Editing a minibinder against bacterial 6-carboxy-5,6,7,8-tetrahydropterin synthase

Target sequence: MYEVTIIKSFSAAHLLTEIGGKCEELHGHNFKVEVTVGADTLTEEGILIDFRLVKKWLKEILDEMDHQHLNDLPFFAGKNPSSENIAYHVYSAMQARAKTSGVAVIRVKVWESESAAVSYSDER

Starting binder: GEPRYPPVFFIDLEGAEPQVFAARTLDEIEARVDEAERLKRSGELARLRVIDASSERPERYERLRARIAALQ

Here is the predicted structure of the unmutated complex.
């Protein structure tokens, strides 16, 4: 299996309810998002997928969150916009795009700081 | 203050990571506006975005909002 990894960042503010402490106060992060897509086959040109296309998909998804209060976004309605839920949202949105391009989304990793990340994948 | 969400400042810098923070008091808001104005004068401010959902504002805050608008 071949894999391509693309990294982009966005800046946003969020709060997390019912966790206690400072997490319940609105605060901001520069989030780093790493997306890995994969497939067993290459195109006729000998590539898995054009990096520019994967970058475009990720940019479109992150632009909806960039410089926002995440708690006010409709795709976080009824849930905390935690790094876990951000990772799941990006995974789902990327997978919807990847369906028609011959690749699958393998995992999404979200870094809320330099020292901590959350990964989401649909492995069983 | 009593707004559910305090104003959030996104200070985008030339050549560095953005600074993102919520300002909960008028003194904090003023300090951040002062900083953004200094960064603009020095050419270091790429962009300022402030998200403020508050419906009630004291006169001091309205004067700060005018300064924020001049930076955006």

Every structure and every effect on binding described here is predicted by computation, not measured.

1. Phe10Leu/Pro18Val/Arg49Thr edits the starting binder, the initial template. Its Phe10 contacts target Ser11, Ala12 and His67, Pro18 makes a backbone hydrogen bond to target Asn30, and Arg49 bonds to the His67 backbone. The variant ranks about the same and is not kept. The binder shifts: Leu10 meets target Gly28 and His29, Val18 loses steady contact, and Thr49 rests against His67. Gains and losses may cancel.

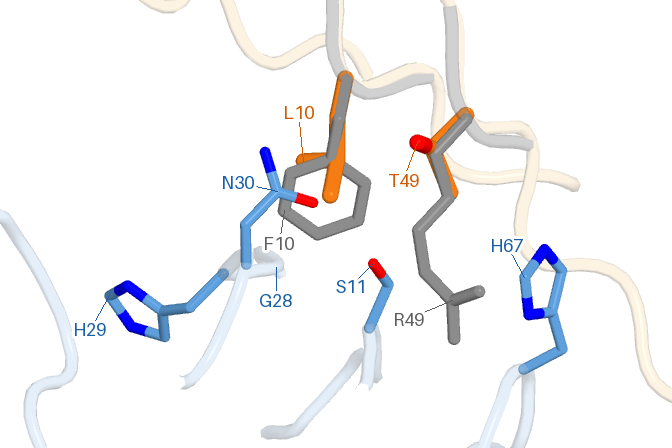
Phe10Leu/Arg49Thr near target Gly28, His29 and His67, with the old binder overlaid on the new pose, old side chains gray, new ones orange and target residues blue. In every panel, a dashed line is a polar contact in that particular model; only those that persist from model to model count as bonds in the text.

2. Pro7Ile/Ala22Gln changes a first-strand proline without steady target contact and a second-strand alanine touching target Leu26. Predicted affinity increases, and this becomes the template. Ile7 stays off the interface, while Gln22 meets target His27 and hydrogen-bonds to the Gly28 backbone; binder Val8 also reaches both. The new bond may help, although neither edit is tested alone.

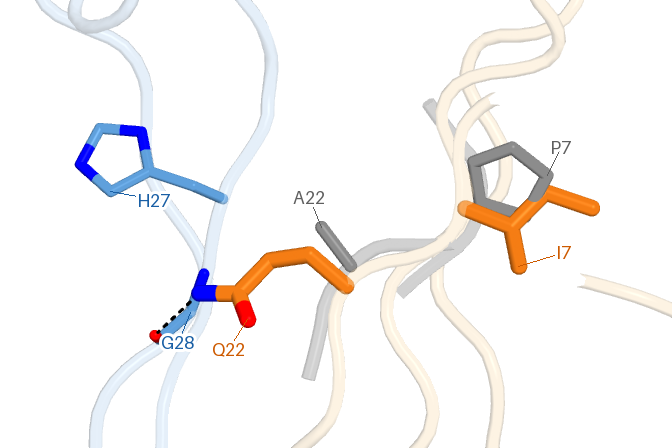
Pro7Ile/Ala22Gln with target His27 and Gly28, the old binder overlaid on the new pose.

3. Pro18Val/Gln22Ser alters the second strand, where Pro18 engages target Asn30 and His67, and Gln22 engages target His27 and Gly28. The pair is predicted to stabilize the complex and is carried forward. The contacts are unchanged and do not explain the gain, though valine generally suits a strand better than proline.

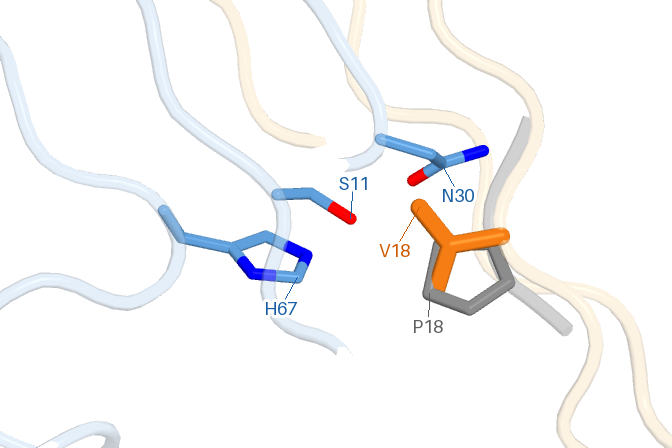
Pro18Val beside target Ser11, Asn30 and His67.

4. Phe10Leu/Arg49Thr replaces the first-strand ring lying against target Ser11, Ala12, Ala13 and His67, and the third-strand arginine bonded to the His67 backbone. Predicted affinity is essentially unchanged, so the template stays. Leu10 loses the alanines and Thr49 loses the bond, but both still touch His67. Binder Ile51 reaches target Ala13, perhaps compensating.

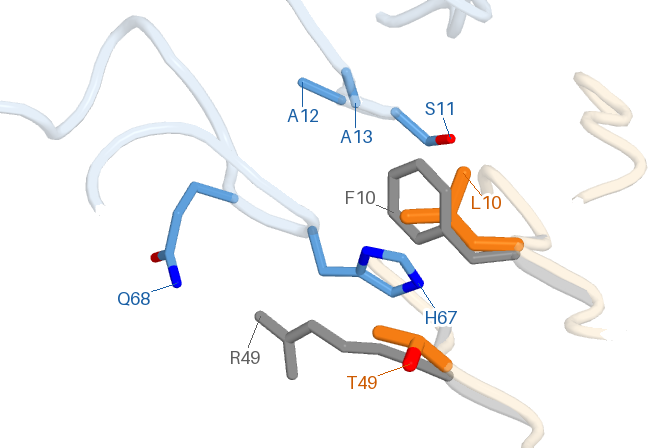
Phe10Leu/Arg49Thr with target Ser11, Ala12, Ala13 and His67.

5. Phe10Trp/Asp12Gln/Ile51Gln changes the same ring, an aspartate hydrogen-bonded to target His67, and a third-strand isoleucine touching target Leu26, Gln68 and His69. The variant ranks far worse. No reliable binding arrangement emerges; crowding by tryptophan or loss of the aspartate could be responsible.

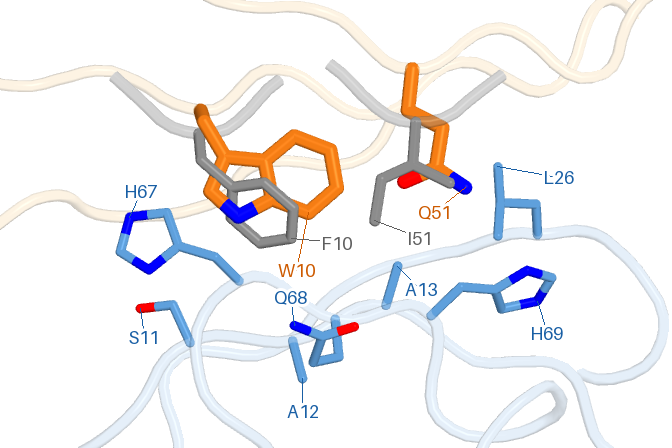
Phe10Trp and Ile51Gln with target Ser11, Leu26, His67, Gln68 and His69.

6. In Val18Glu/Arg49Tyr, the outgoing valine has a backbone hydrogen bond to target Asn30, and the arginine bonds to the target His67 backbone. The edits are expected to reduce affinity. Glu18 bonds instead to target Ser11 and His67, Tyr49 merely touches His67, and binder Asp12 loses its His67 bond. The glutamate may compete with Asp12.

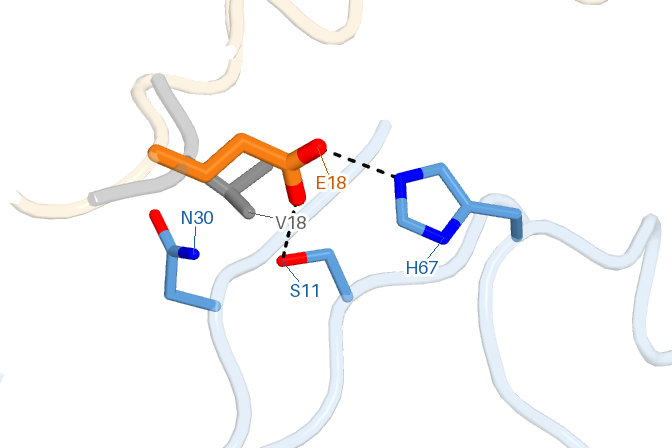
Val18Glu beside target Ser11, Asn30 and His67.

7. Pro6Met/Val8Thr replaces a loop proline that grazes target Leu26 and a first-strand valine nestled among target Ala13, Leu26, His27 and Gly28. Predicted affinity decreases sharply. Met6 contacts Leu26, but Thr8 leaves the valine's partners to hydrogen-bond with target His69, and binder Arg4 loses its salt bridge to target Glu25. A hydroxyl probably suits the valine's site poorly.

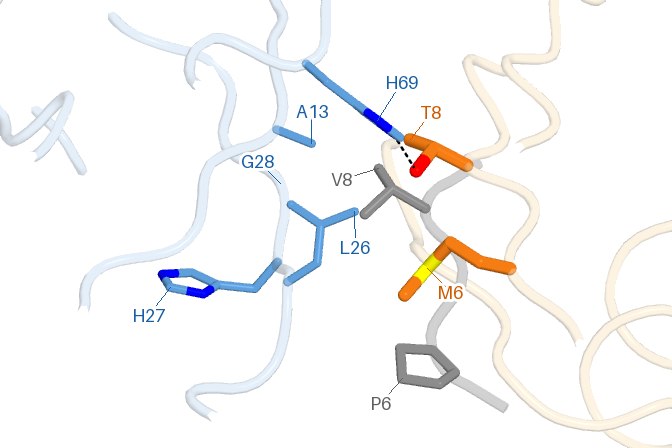
Pro6Met/Val8Thr with target Ala13, Leu26, His27, Gly28 and His69.

8. Arg4Asp/Asp12Leu/Asp52Pro edits the loop arginine paired with target Glu25, the aspartate bonded to target His67, and a third-strand residue skimming target Leu26. The combination is predicted to destabilize the complex greatly. The binder cannot be placed with confidence. Repulsion from Glu25, a lost hydrogen bond and a strand distorted by proline are all plausible causes.

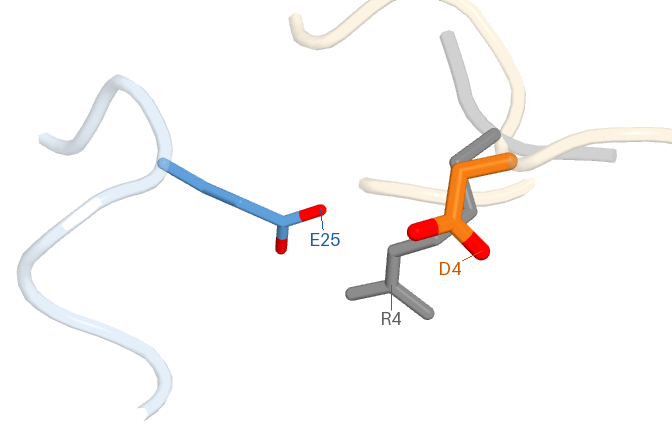
Arg4Asp near target Glu25, with the variant overlaid on the template's pose.

9. Pro6Asp/Ile51Met changes the proline at the edge of target Leu26 and the isoleucine against target Leu26, Gln68 and His69. This variant ranks far worse. Asp6 hydrogen-bonds to the Leu26 backbone, but Met51 loses Leu26, binder Val8 loses target His27, and binder Arg4 parts from target Glu25. Removing proline may loosen the loop that positions Arg4.

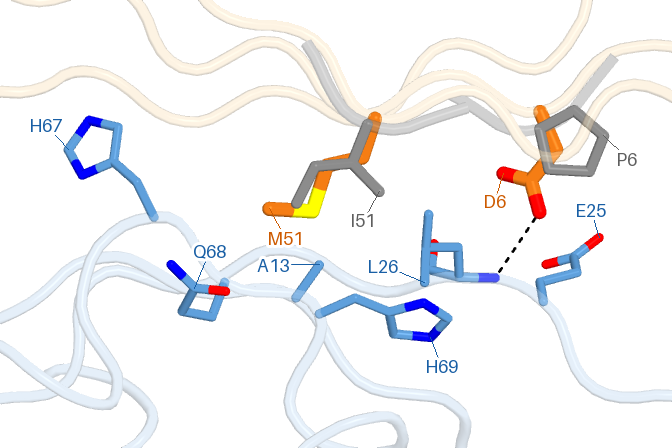
Pro6Asp/Ile51Met with target Glu25, Leu26, Gln68 and His69.

10. Phe10Lys/Arg49Leu replaces the ring covering target Ser11 through Ala13 and the arginine that shares target His67 with it. The edits are predicted to diminish binding severely. With no dependable model of the complex, the cause is uncertain, but burying a charged lysine in the ring's place is likely to be costly.

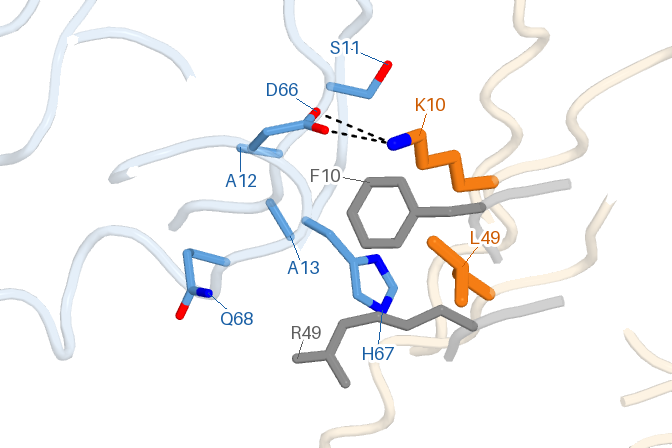
Phe10Lys/Arg49Leu with target Ser11, Ala12, Ala13 and His67.

11. Phe10Leu/Arg49Pro revisits these two neighbors of target His67. Predicted affinity decreases. Both new residues touch only His67, while binder Ile51 gains target Ala13. Since Leu10 is tolerated alongside Thr49 in variant 4, proline is the likely cause, perhaps because it lacks the backbone amide hydrogen used in strand pairing.

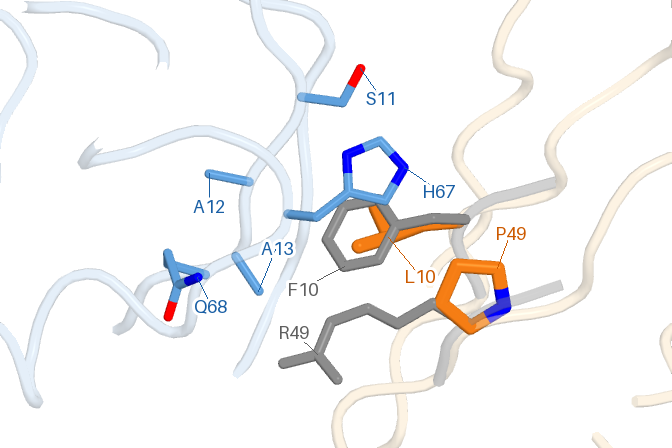
Phe10Leu/Arg49Pro with target Ser11, Ala13, His67 and Gln68.

12. Arg4His/Val20Thr exchanges the salt-bridge partner of target Glu25 and a second-strand valine lying on target Gly28 and His29. The variant ranks worse. His4 offers Glu25 only a hydrogen bond, while Thr20 keeps the valine's contacts and adds a bond to target Asn30. That addition may not repay the lost charge pair.

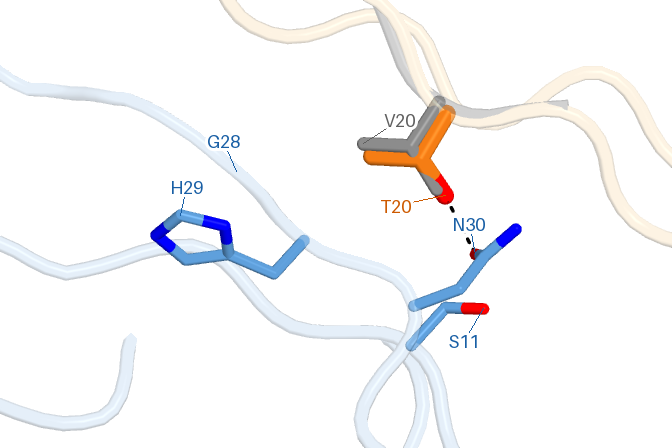
Val20Thr beside target Gly28, His29 and Asn30.

13. Val8Trp/Arg47Ser changes the valine set between target Ala13 and Leu26 through Gly28, and a third-strand arginine hydrogen-bonded to target His67. The pair is expected to reduce affinity greatly. No trustworthy pose results. Tryptophan is probably too large for the site, though losing the arginine may also matter.

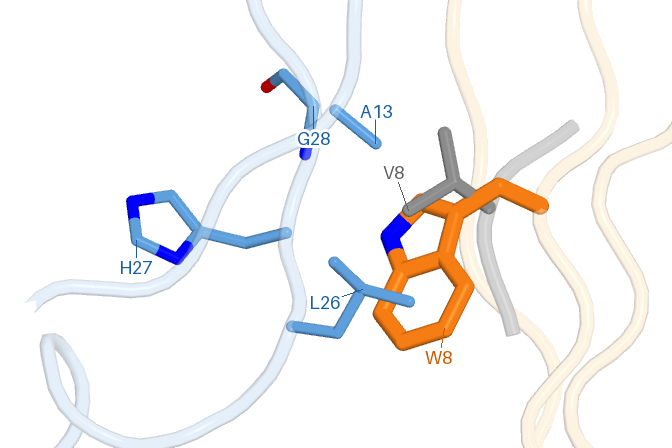
Val8Trp with target Ala13, Leu26, His27 and Gly28.

14. Phe10Leu/Ile51Glu edits the ring beside target His67 and the isoleucine contacting target Leu26, Gln68 and His69. It is predicted to destabilize the complex markedly. Leu10 retains target Ser11, Ala12 and His67, while Glu51 trades Leu26 for target Ala13. Given the tolerance for Leu10 in variant 4, a partly buried charge at binder position 51 is the likelier problem.

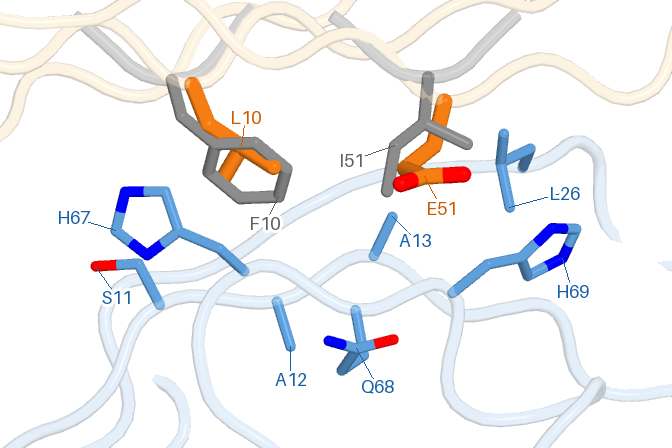
Phe10Leu/Ile51Glu with target Ala13, Leu26, His67, Gln68 and His69.

15. Ile51Gln/Ala53Met replaces that isoleucine and a loop alanine, both touching target Leu26. Predicted binding stays about level, and the template is retained. Gln51 contacts target Ala13, Gln68 and His69 and bonds to the His67 backbone as binder Arg49 loses that bond. Met53 spans target Leu15, Leu26 and His69. A neutral amide seems acceptable at position 51, at least alongside Met53.

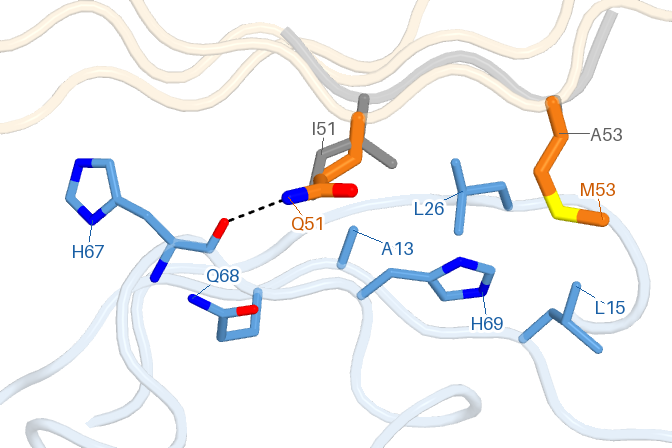
Ile51Gln/Ala53Met with target Leu15, Leu26, His67 and His69.

16. Pro6Thr/Ala53Met changes the proline that brushes target Leu26 and the alanine resting on it. The edits are predicted to diminish binding. Thr6 contacts Leu26 and Met53 repeats its contacts from variant 15, but binder Arg4 loses target Glu25 and binder Val8 loses target Gly28. Again, the loop may need proline to hold its shape.

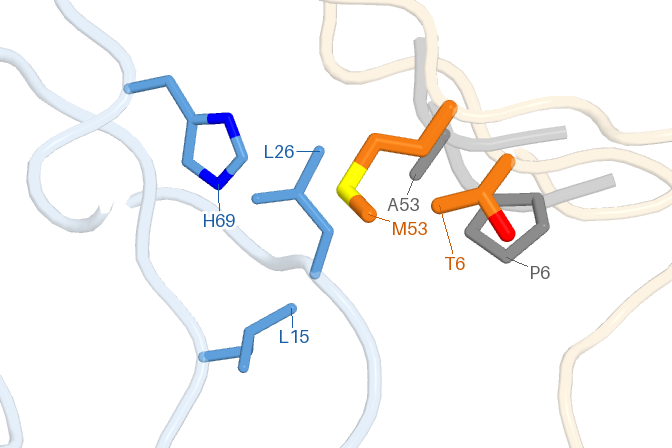
Pro6Thr/Ala53Met with target Leu15, Leu26 and His69.

17. Val8His/Ser22Tyr replaces two residues that meet target His27 and Gly28, the serine hydrogen-bonding to the Gly28 backbone. Predicted affinity decreases steeply. The binder's placement is left uncertain, possibly because aromatic rings cannot fit so close to the target's main chain.

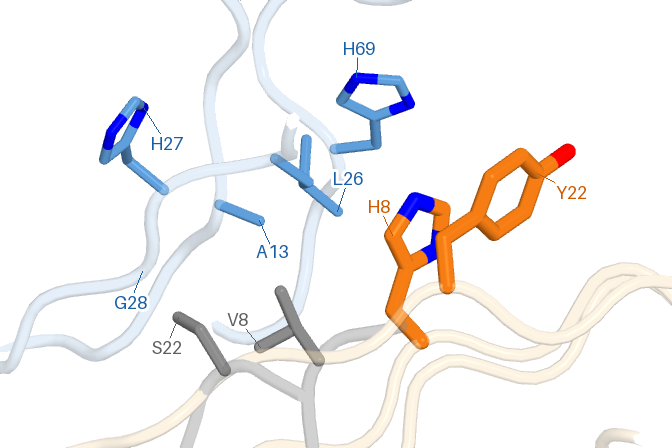
Val8His/Ser22Tyr with target Ala13, Leu26, His27 and Gly28.

18. Arg24Ser/Arg32Ala/Arg49Thr replaces a loop arginine salt-bridged to target Glu25, a helix arginine without steady target contact, and the arginine bonded to the target His67 backbone. The variant is predicted to boost binding and becomes the template. Ser24 scarcely reaches Glu25, Ala32 remains off the interface, and Thr49 touches His67 without the bond. These contacts do not explain the gain; reduced positive charge might contribute.

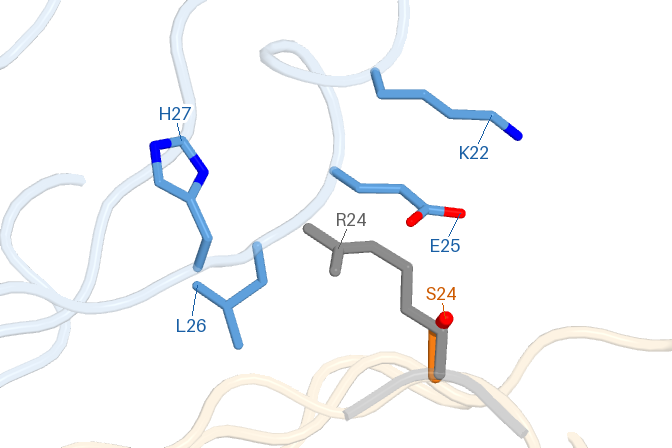
Arg24Ser near target Lys22, Glu25, Leu26 and His27.

Variant 18 is the best design and ranks far better than the start, with a confidently predicted interface. It carries Pro7Ile/Pro18Val/Ala22Ser/Arg24Ser/Arg32Ala/Arg49Thr.

Final binder: GEPRYPIVFFIDLEGAEVQVFSASTLDEIEAAVDEAERLKRSGELARLTVIDASSERPERYERLRARIAALQ

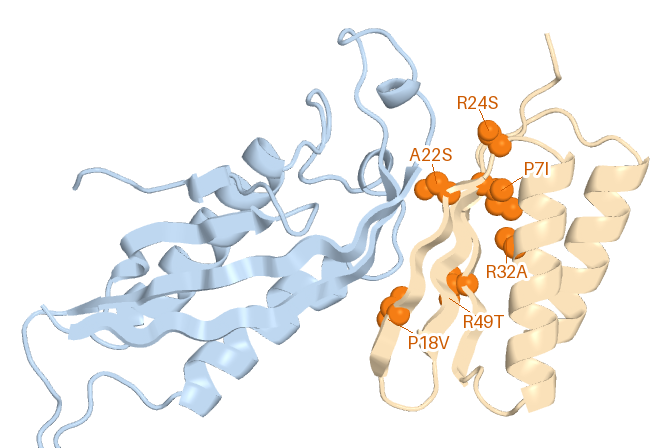
The final complex, with the target pale blue, the binder pale orange and side chains that differ from the start as orange spheres.

The predictions favor a binder sheet with compact, largely nonpolar side chains: Val8 against target Ala13 and Leu26 through Gly28, Phe10 against target Ser11 through Ala13 and His67, Val20 on target Gly28 and His29, and Ile51 on target Gln68 and His69. Leucine at binder position 10 and glutamine at 51 are tolerated in some combinations.

Around this core, they favor hydrogen bonds from Asp12 to target His67, from the Val18 backbone to target Asn30, and from a small polar residue at 22 to the target Gly28 backbone. Binder Arg4, apparently positioned by Pro6, pairs with target Glu25, whereas the binder's arginines at 24 and 49 are dispensable.

Although inferred from combined edits, the features to avoid in the binder are bulky or polar residues at 8, a large ring at 22, lysine or tryptophan at 10, negative charge at 18 or 51, proline in the third strand, and replacement of Arg4, Pro6 or Asp12.